# Fitting a helical minibinder to a bacterial PH domain-containing protein

The site on this bacterial PH domain-containing protein mixes greasy helical surface with charged patches rich in arginine. A binder must cover hydrocarbon while giving any polar group it buries a partner.

Target sequence: MPRNSSRLRLTPSPARLFFSRLWREGGGLILLLPALWLLPGMDPAGWIRWIIPVFAGYSVLISIGLRARVQRMALWLESDYLVNAPGTLRERRLALELLDASAGFSQDLPGRLLGSHRLRLKDGRWLRLDSCGFSAEQIRQLDQALKARQPFQ

Starting binder, 63 residues: SKEEKKEFVKFFTKLMKIQFLKEYFLIKLTSDDENAEDRLEDAYEEKAEQFKVFEIFAKPLLN

In silico complex, binder last:
């Protein structure tokens, strides 16, 4: 049983992912609806009647794609690789030697608004990954595991 | 009412398109080119599935 340094497997909670996406996608559009409809002379009361149906509609849409998104967002930290979407056709492997491990798994302002976190590459680029649905503990575990990664021989 | 259901379907379809365009531009603005392409492929796959299912539910309401 190979359990050296590749022990961390993160899968987002379906429930946390659902509610986080509902607020970000449904809530944001509902807050923007007055601006979209008022500019062409729309009655604000007409906008209010759609609030509940819009949340219900997005609830259904988010549920349809939820399982696939959980699979695509999964992150497995192995000894030499960080694997995104393991076991799927879109599996991606990132060599840990390419990461600036000291940056960990960090979040900027766009990430807080959109539900993503960033990995720092040694060449100075950022790699953004969806993190909506991960608990704070899961985020901290990955962040600490990356920052604890050091060249050992 | 039947007319309100048709109006809602047209309205909700517009919202889905706007949300996809918003996601497209935000991915492009916040991600490097290679990273953006990966994220866009994931977004396209998810949105295609959502539109497909929405059409199934919306079709009876548009009659």
């Amino acid at each position: 049983m190979p359990r050296n340094s590749s022990r961390l497997r993160l899968t987002p909670s379906p429930a946390r992912l659902f509610f986080s996406r509902l607020w970000r996608e449904g809530g944001g559009l509902i807050l923007l609806l007055p601006a979209l409809w008022l500019l062409p002379g729309m009655d604000p009361a007409g906008w209010i009647r759609w609030i509940i149906p819009v949340f219900a509609g997005y609830s259904v849409l988010i549920s349809i794609g939820l399982r696939a998104r959980v699979q695509r967002m999964a992150l497995w930290l192995e000894s030499d690789y960080l694997v995104n979407a393991p076991g799927t056709l879109r599996e991606r492997r990132l060599a840990l030697e390419l990461l600036d491990a000291s940056a960990g798994f960090s979040q900027d302002l766009p990430g807080r608004l959109l539900g993503s976190h960033r990995l720092r590459l040694k060449d100075g680029r950022w790699l953004r990954l969806d993190s909506c649905g991960f608990s704070a503990e899961q985020i901290r575990q990955l962040d600490q595991a990356l920052k604890a990664r050091q060249p050992f021989q | 009412s039947k007319e309100e259901k048709k109006e809602f379907v047209k309205f909700f379809t517009k919202l889905m398109k706007i949300q996809f365009l918003k996601e497209y531009f935000l991915i492009k603005l916040t991600s490097d080119d290679e990273n953006a392409e990966d994220r866009l492929e994931d977004a396209y796959e998810e949105k295609a599935e959502q539109f497909k299912v929405f059409e199934i539910f919306a079709k009876p309401l548009l009659n």

All structures and binding effects here are computed, not measured, and may be mistaken. Each round mutates the template, the best binder so far, and is compared with it.

## Round 1

Phe12→Leu/Gln19→Gly makes predicted affinity fall sharply. In the template's first helix, Phe12 covers target Val54, Gly57, Tyr58 and Leu61, while Gln19 meets target Glu25 and Leu29. The mutant has no reliable modelled placement, so lost surface and glycine's helix-weakening tendency are only possible causes.

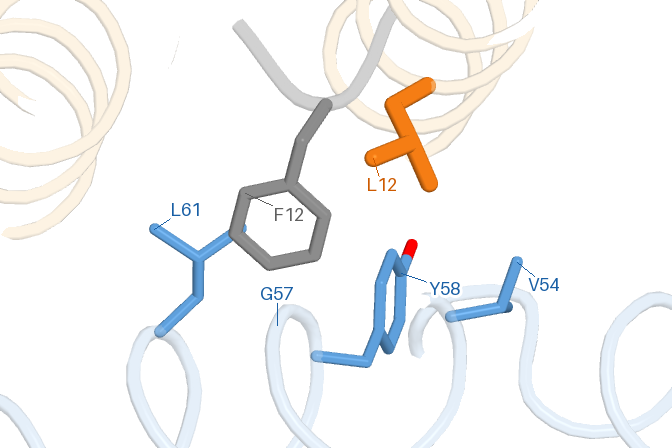
Phe12→Leu beside target Val54, Gly57, Tyr58 and Leu61, with the old side chain gray, the new orange and target residues blue. Throughout, dashed lines are the polar contacts of just the one model drawn; the discussion ignores those that don't recur across predictions.

## Round 2

With Glu7→Asp/Glu45→Asp/Gln50→Glu, predicted binding is unchanged, and the template stays. On the second helix, Asp45 gains a salt bridge to target Arg90 as binder Asp42 loses its own. Glu50 gives up a hydrogen bond to the backbone of target Leu61, while Asp7 still touches target Trp50.

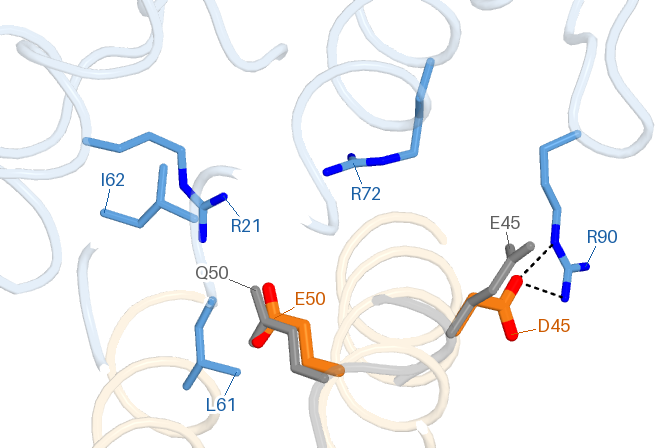
Gln50→Glu and Glu45→Asp near target Arg21, Leu61 and Arg90.

## Round 3

Phe11→Tyr/Lys14→Ile raises predicted affinity and becomes the template. Ring 11 leaves target Leu33, Trp50 and Val54, keeps Trp37 and reaches Leu36, which Ile14 also grazes. Binder Leu15 and Ile18 gain contacts with target Leu36 and Leu32, respectively. Wider hydrophobic coverage may outweigh polar bonds lost around the binder's loop.

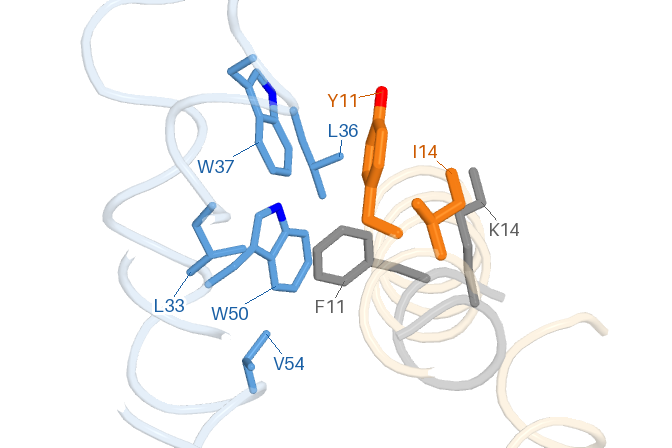
Phe11→Tyr and Lys14→Ile near target Leu36, Trp37 and Trp50.

## Round 4

Phe8→Thr/Tyr11→Asn/Phe12→Met scores below the template in predicted affinity. Thr8 loses target Val54, Asn11 trades target Leu36 and Trp37 for Trp50, and Met12 loses target Tyr58 and Leu61. Removing three rings together probably leaves too little nonpolar surface, though no single mutation can be blamed.

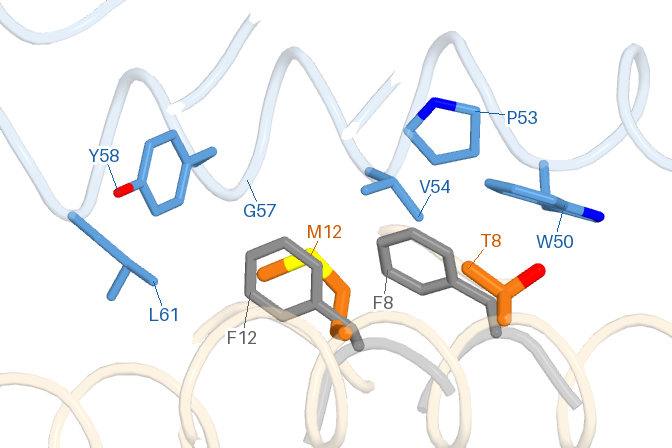
Phe12→Met and Phe8→Thr near target Trp50, Val54 and Tyr58.

## Round 5

Predicted binding is reduced by Glu4→Phe/Leu15→Arg/Gln19→Met/Glu34→Gln. Arg15 hydrogen-bonds to target Tyr58 but abandons Leu32, Leu33, Leu36 and Val54, a patch likely to disfavor charge. In the loop, Gln34 loses the salt bridge to target Arg92. Phe4 moves from target Trp50 to Arg49 and Pro53.

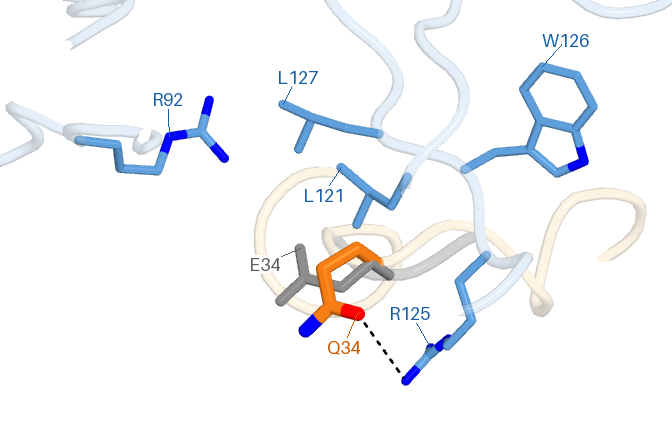
Glu34→Gln among target Arg92, Leu121, Arg125 and Leu127.

## Round 6

For Glu7→Leu/Tyr11→Phe/Glu23→Asp/Leu26→Gln, predicted affinity is lower. Phe11 exchanges target Trp37 for Leu33 and Trp50, and Gln26 loses target Leu113. Asp23 sits near target Glu25, where like charges may repel. Leu7 finds target Met42 and Trp50, apparently without compensating.

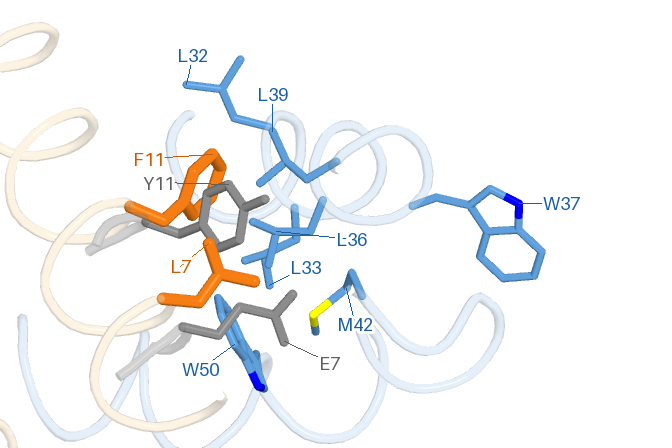
Tyr11→Phe and Glu7→Leu near target Leu36, Trp37, Met42 and Trp50.

## Round 7

Glu4→Pro/Gln19→Glu/Lys22→Glu/Thr30→Val lowers predicted affinity. Glu19 hydrogen-bonds to target Tyr58 but brings negative charge beside Glu25, a plausible cost. Pro4 only brushes target Trp50. Position 22 still has no lasting partner, and Val30 keeps target Pro110 and Arg128.

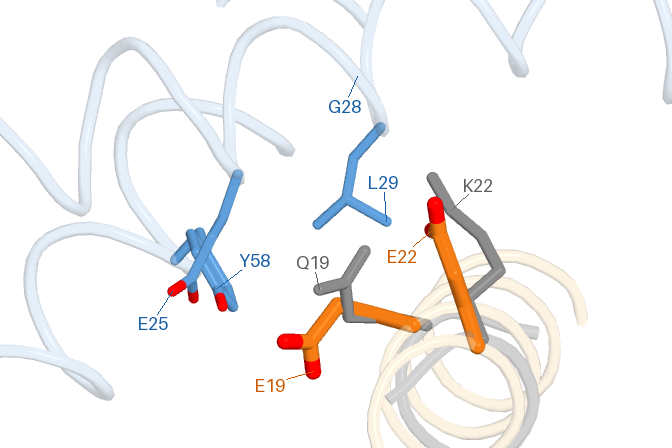
Gln19→Glu and Lys22→Glu near target Glu25 and Tyr58.

## Round 8

With Glu4→Arg/Glu7→Leu/Glu23→Trp, predicted affinity falls. Positions 4 and 7 let go of target Trp50 and Trp37, respectively, while Trp23 settles against target Leu114. The first helix also loses contacts with target Leu32 and Leu33, suggesting a poorer fit along its length.

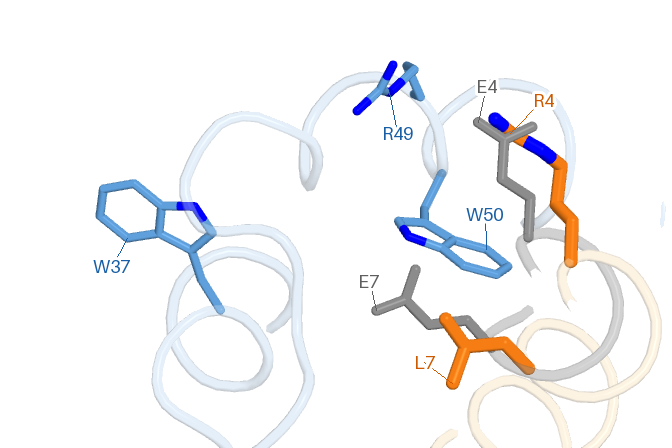
Glu7→Leu and Glu4→Arg near target Trp37, Arg49 and Trp50.

## Round 9

Ile18→Trp/Gln19→Arg/Leu26→Asn/Asp33→Val scores far below the template in predicted binding. The original residues touch target Leu32, Glu25, Leu113 and Leu114, with Asp33 forming a salt bridge to Arg128. The mutant cannot be placed with confidence, so its contacts offer no explanation.

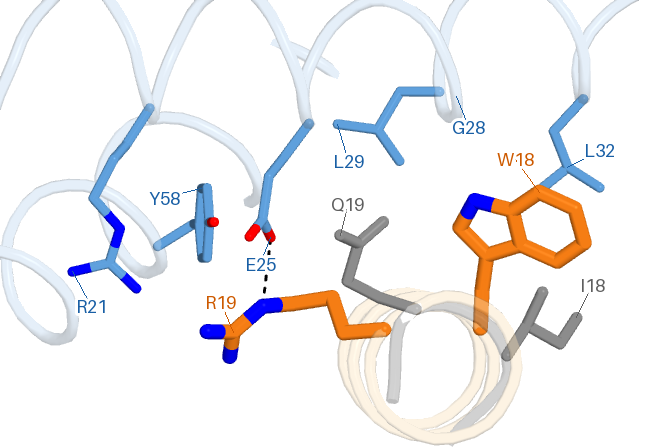
Gln19→Arg and Ile18→Trp near target Glu25, Leu29 and Leu32.

## Round 10

Leu26→Ala/Asp33→Asn/Glu34→Arg leaves predicted affinity about level, and the template is kept. Ala26 loses target Leu113, the loop loses its salt bridges to target Arg128 and Arg92, and Arg34 approaches target Arg125. New contacts from binder Thr30 and Asn35 to target Arg128 may compensate. These salt bridges appear dispensable.

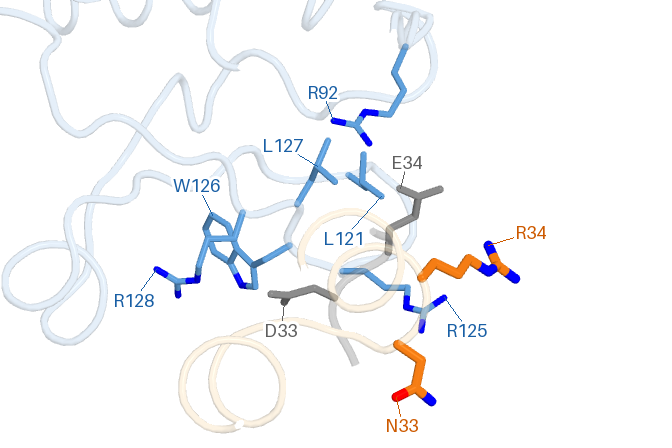
Glu34→Arg and Asp33→Asn near target Arg92, Arg125 and Arg128.

## Round 11

Predicted binding is improved by Phe12→Met/Leu15→Phe/Glu34→Ile/Val53→Ile, which gives a new template. Met12 keeps the old ring's partners, unlike in round 4. Phe15 retains target Val54 and shifts to Leu29 and Tyr58, while Ile53 adds target Leu61. Ile34 loses a salt bridge but still lies against target Leu121, Arg125 and Leu127.

Binder Tyr11 now hydrogen-bonds to the backbone of target Asp43, and binder Glu7 to target Trp50. Better nonpolar fit with satisfied polar groups is a likely explanation, but credit is shared.

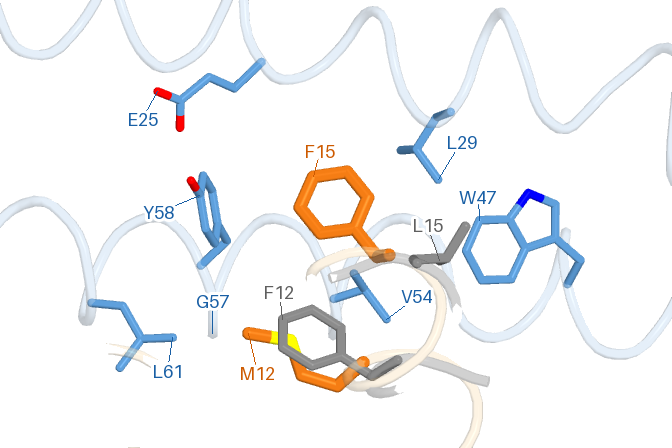
Leu15→Phe and Phe12→Met near target Leu29, Val54, Tyr58 and Leu61.

## Round 12

Phe8→Leu/Met16→Gln brings a steep fall in predicted affinity. Leu8 keeps target Trp50 and Pro53 but misses Val54, and Gln16 sets a polar amide against target Leu61. Binder Tyr11 also loses its hydrogen bond. Even an oily replacement may be too small at position 8, although Gln16 could contribute.

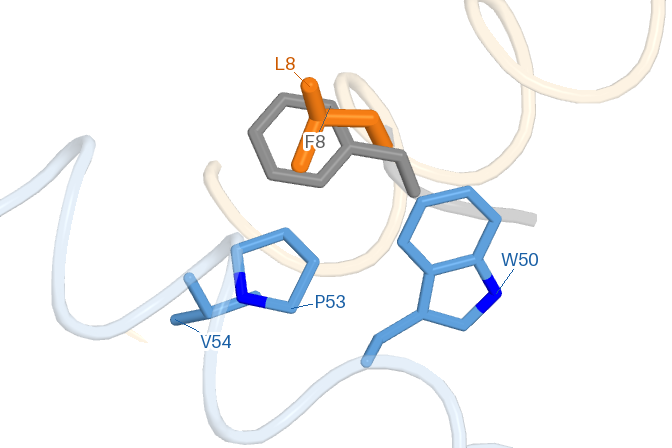
Phe8→Leu beside target Trp50, Pro53 and Val54.

## Round 13

With Met16→Leu/Gln19→Asn/Pro60→Lys, predicted affinity rises, and all three are carried forward. Leu16 touches target Tyr58 as well as Leu61. The shorter Asn19 hydrogen-bonds to target Tyr58 instead of the Glu25 backbone. Closer engagement of this tyrosine may explain the gain, since Lys60, like the proline, has no steady target partner.

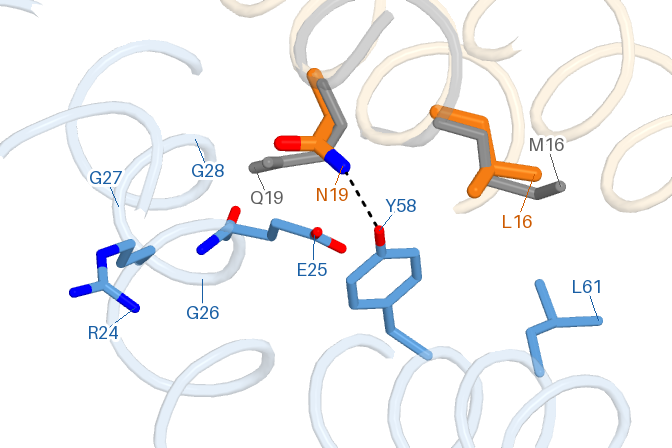
Gln19→Asn and Met16→Leu near target Glu25, Tyr58 and Leu61.

## Round 14

Predicted affinity is much lower for Phe8→Met/Tyr11→Phe/Asp33→Trp/Gln50→Phe. Met8 retains only target Trp50, and Phe11 lacks the hydroxyl needed to bond with target Asp43. Trp33 leaves target Trp126 and Arg128 for Asp108 and Arg118, while Phe50 adds target Tyr58. Extra aromatic surface elsewhere seems not to replace the first helix's fit.

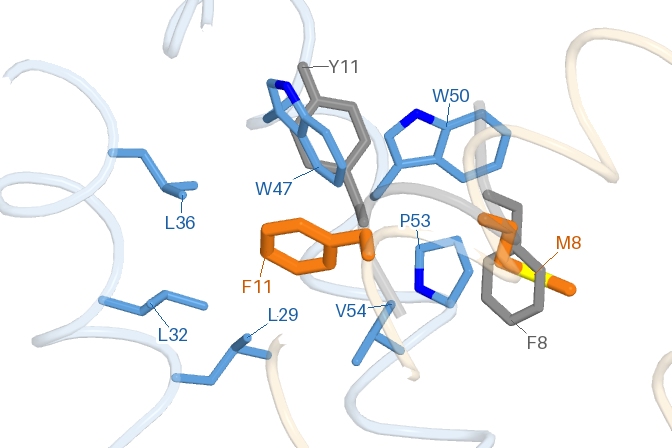
Tyr11→Phe and Phe8→Met near target Leu36, Trp47, Trp50 and Val54.

## Round 15

Phe8→Lys/Met12→Gln/Phe15→Tyr greatly reduces predicted binding. Lys8 loses target Pro53 and Val54, while Gln12 and binder Asn19 lose their links to target Tyr58. Gln12 and Tyr15 make new hydrogen bonds to the target backbone, but these probably cannot repay the cost of moving polar groups out of water.

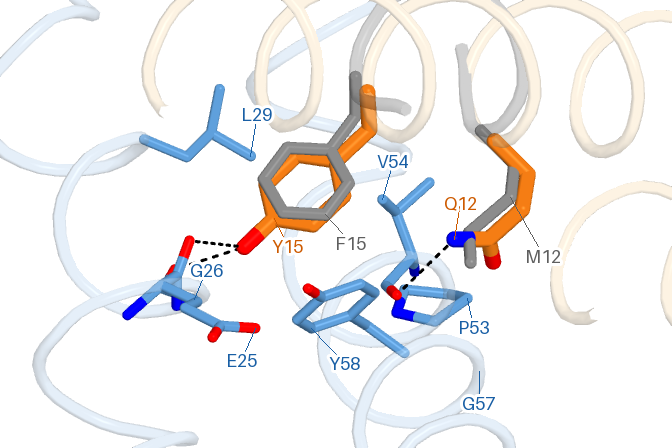
Phe15→Tyr and Met12→Gln near target Glu25, Gly26, Val54 and Tyr58.

## Round 16

Under Glu4→Asp/Phe15→Asn/Glu45→Ala, predicted affinity falls a long way. Asn15 bonds to the backbone of target Glu25 but loses Gly28 and Tyr58. Ala45 forfeits the salt bridge to target Arg90, while Asp4 keeps target Trp50. As in rounds 5 and 15, polarity at position 15 is a suspect.

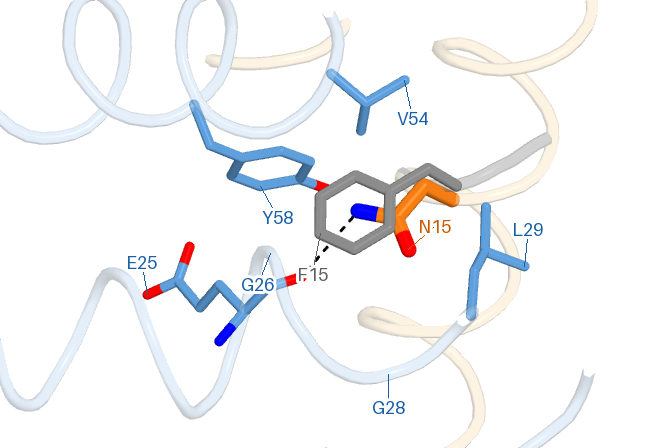
Phe15→Asn near target Glu25, Leu29, Val54 and Tyr58.

## Round 17

Lys22→Val/Leu26→Lys leaves predicted binding essentially unchanged and is not adopted. Val22 loses target Leu31 and a hydrogen bond to the backbone of target Arg24. Lys26 takes over that bond, keeping target Leu114 but not Leu113, so the exchange may roughly balance.

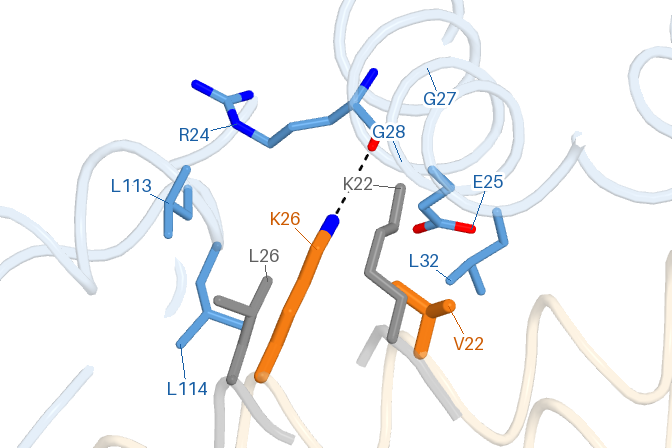
Leu26→Lys and Lys22→Val near target Arg24, Leu113 and Leu114.

## What the predictions favor

The best design comes from round 13 and combines the mutations of rounds 3, 11 and 13. It scores far above the starting binder in predicted affinity.

Final binder: SKEEKKEFVKYMTIFLKINFLKEYFLIKLTSDDINAEDRLEDAYEEKAEQFKIFEIFAKKLLN

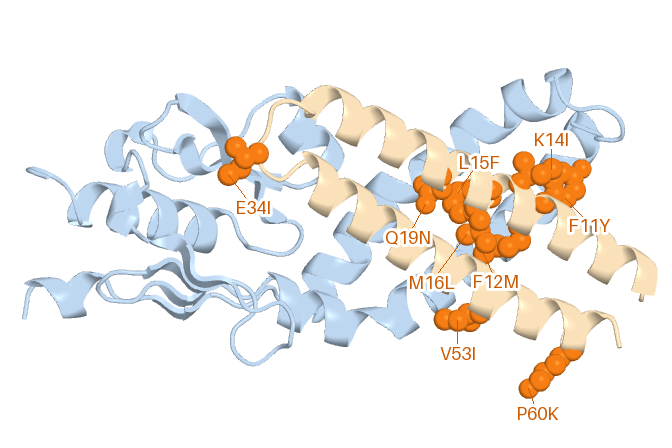
The whole final complex, with the target pale blue, the binder pale orange and side chains that differ from the start as orange spheres.

Because mutations came in groups, each preference is an inference. The predictions favor a nonpolar face on the binder's first helix: Phe8 over target Trp50, Pro53 and Val54, Met12 and Phe15 around target Val54 and Tyr58, Leu16 against target Leu61, and Ile14 and Ile18 beside target Leu32. Polar groups fit where they find partners, as binder Tyr11 does with target Asp43, Glu7 with target Arg49 and Trp50, and Asn19 with target Tyr58.

Further along, binder Ile34 and Ile53 supply branched hydrocarbon, and acids on the second helix pair with target Arg21, Arg69 and Arg90. Binder positions 22, 26, 33 and 34 tolerate some substitutions.

The predictions argue against replacing Phe8, removing the hydroxyl of Tyr11, placing polar side chains at binder positions 12, 15 or 16, and bringing an acid close to target Glu25.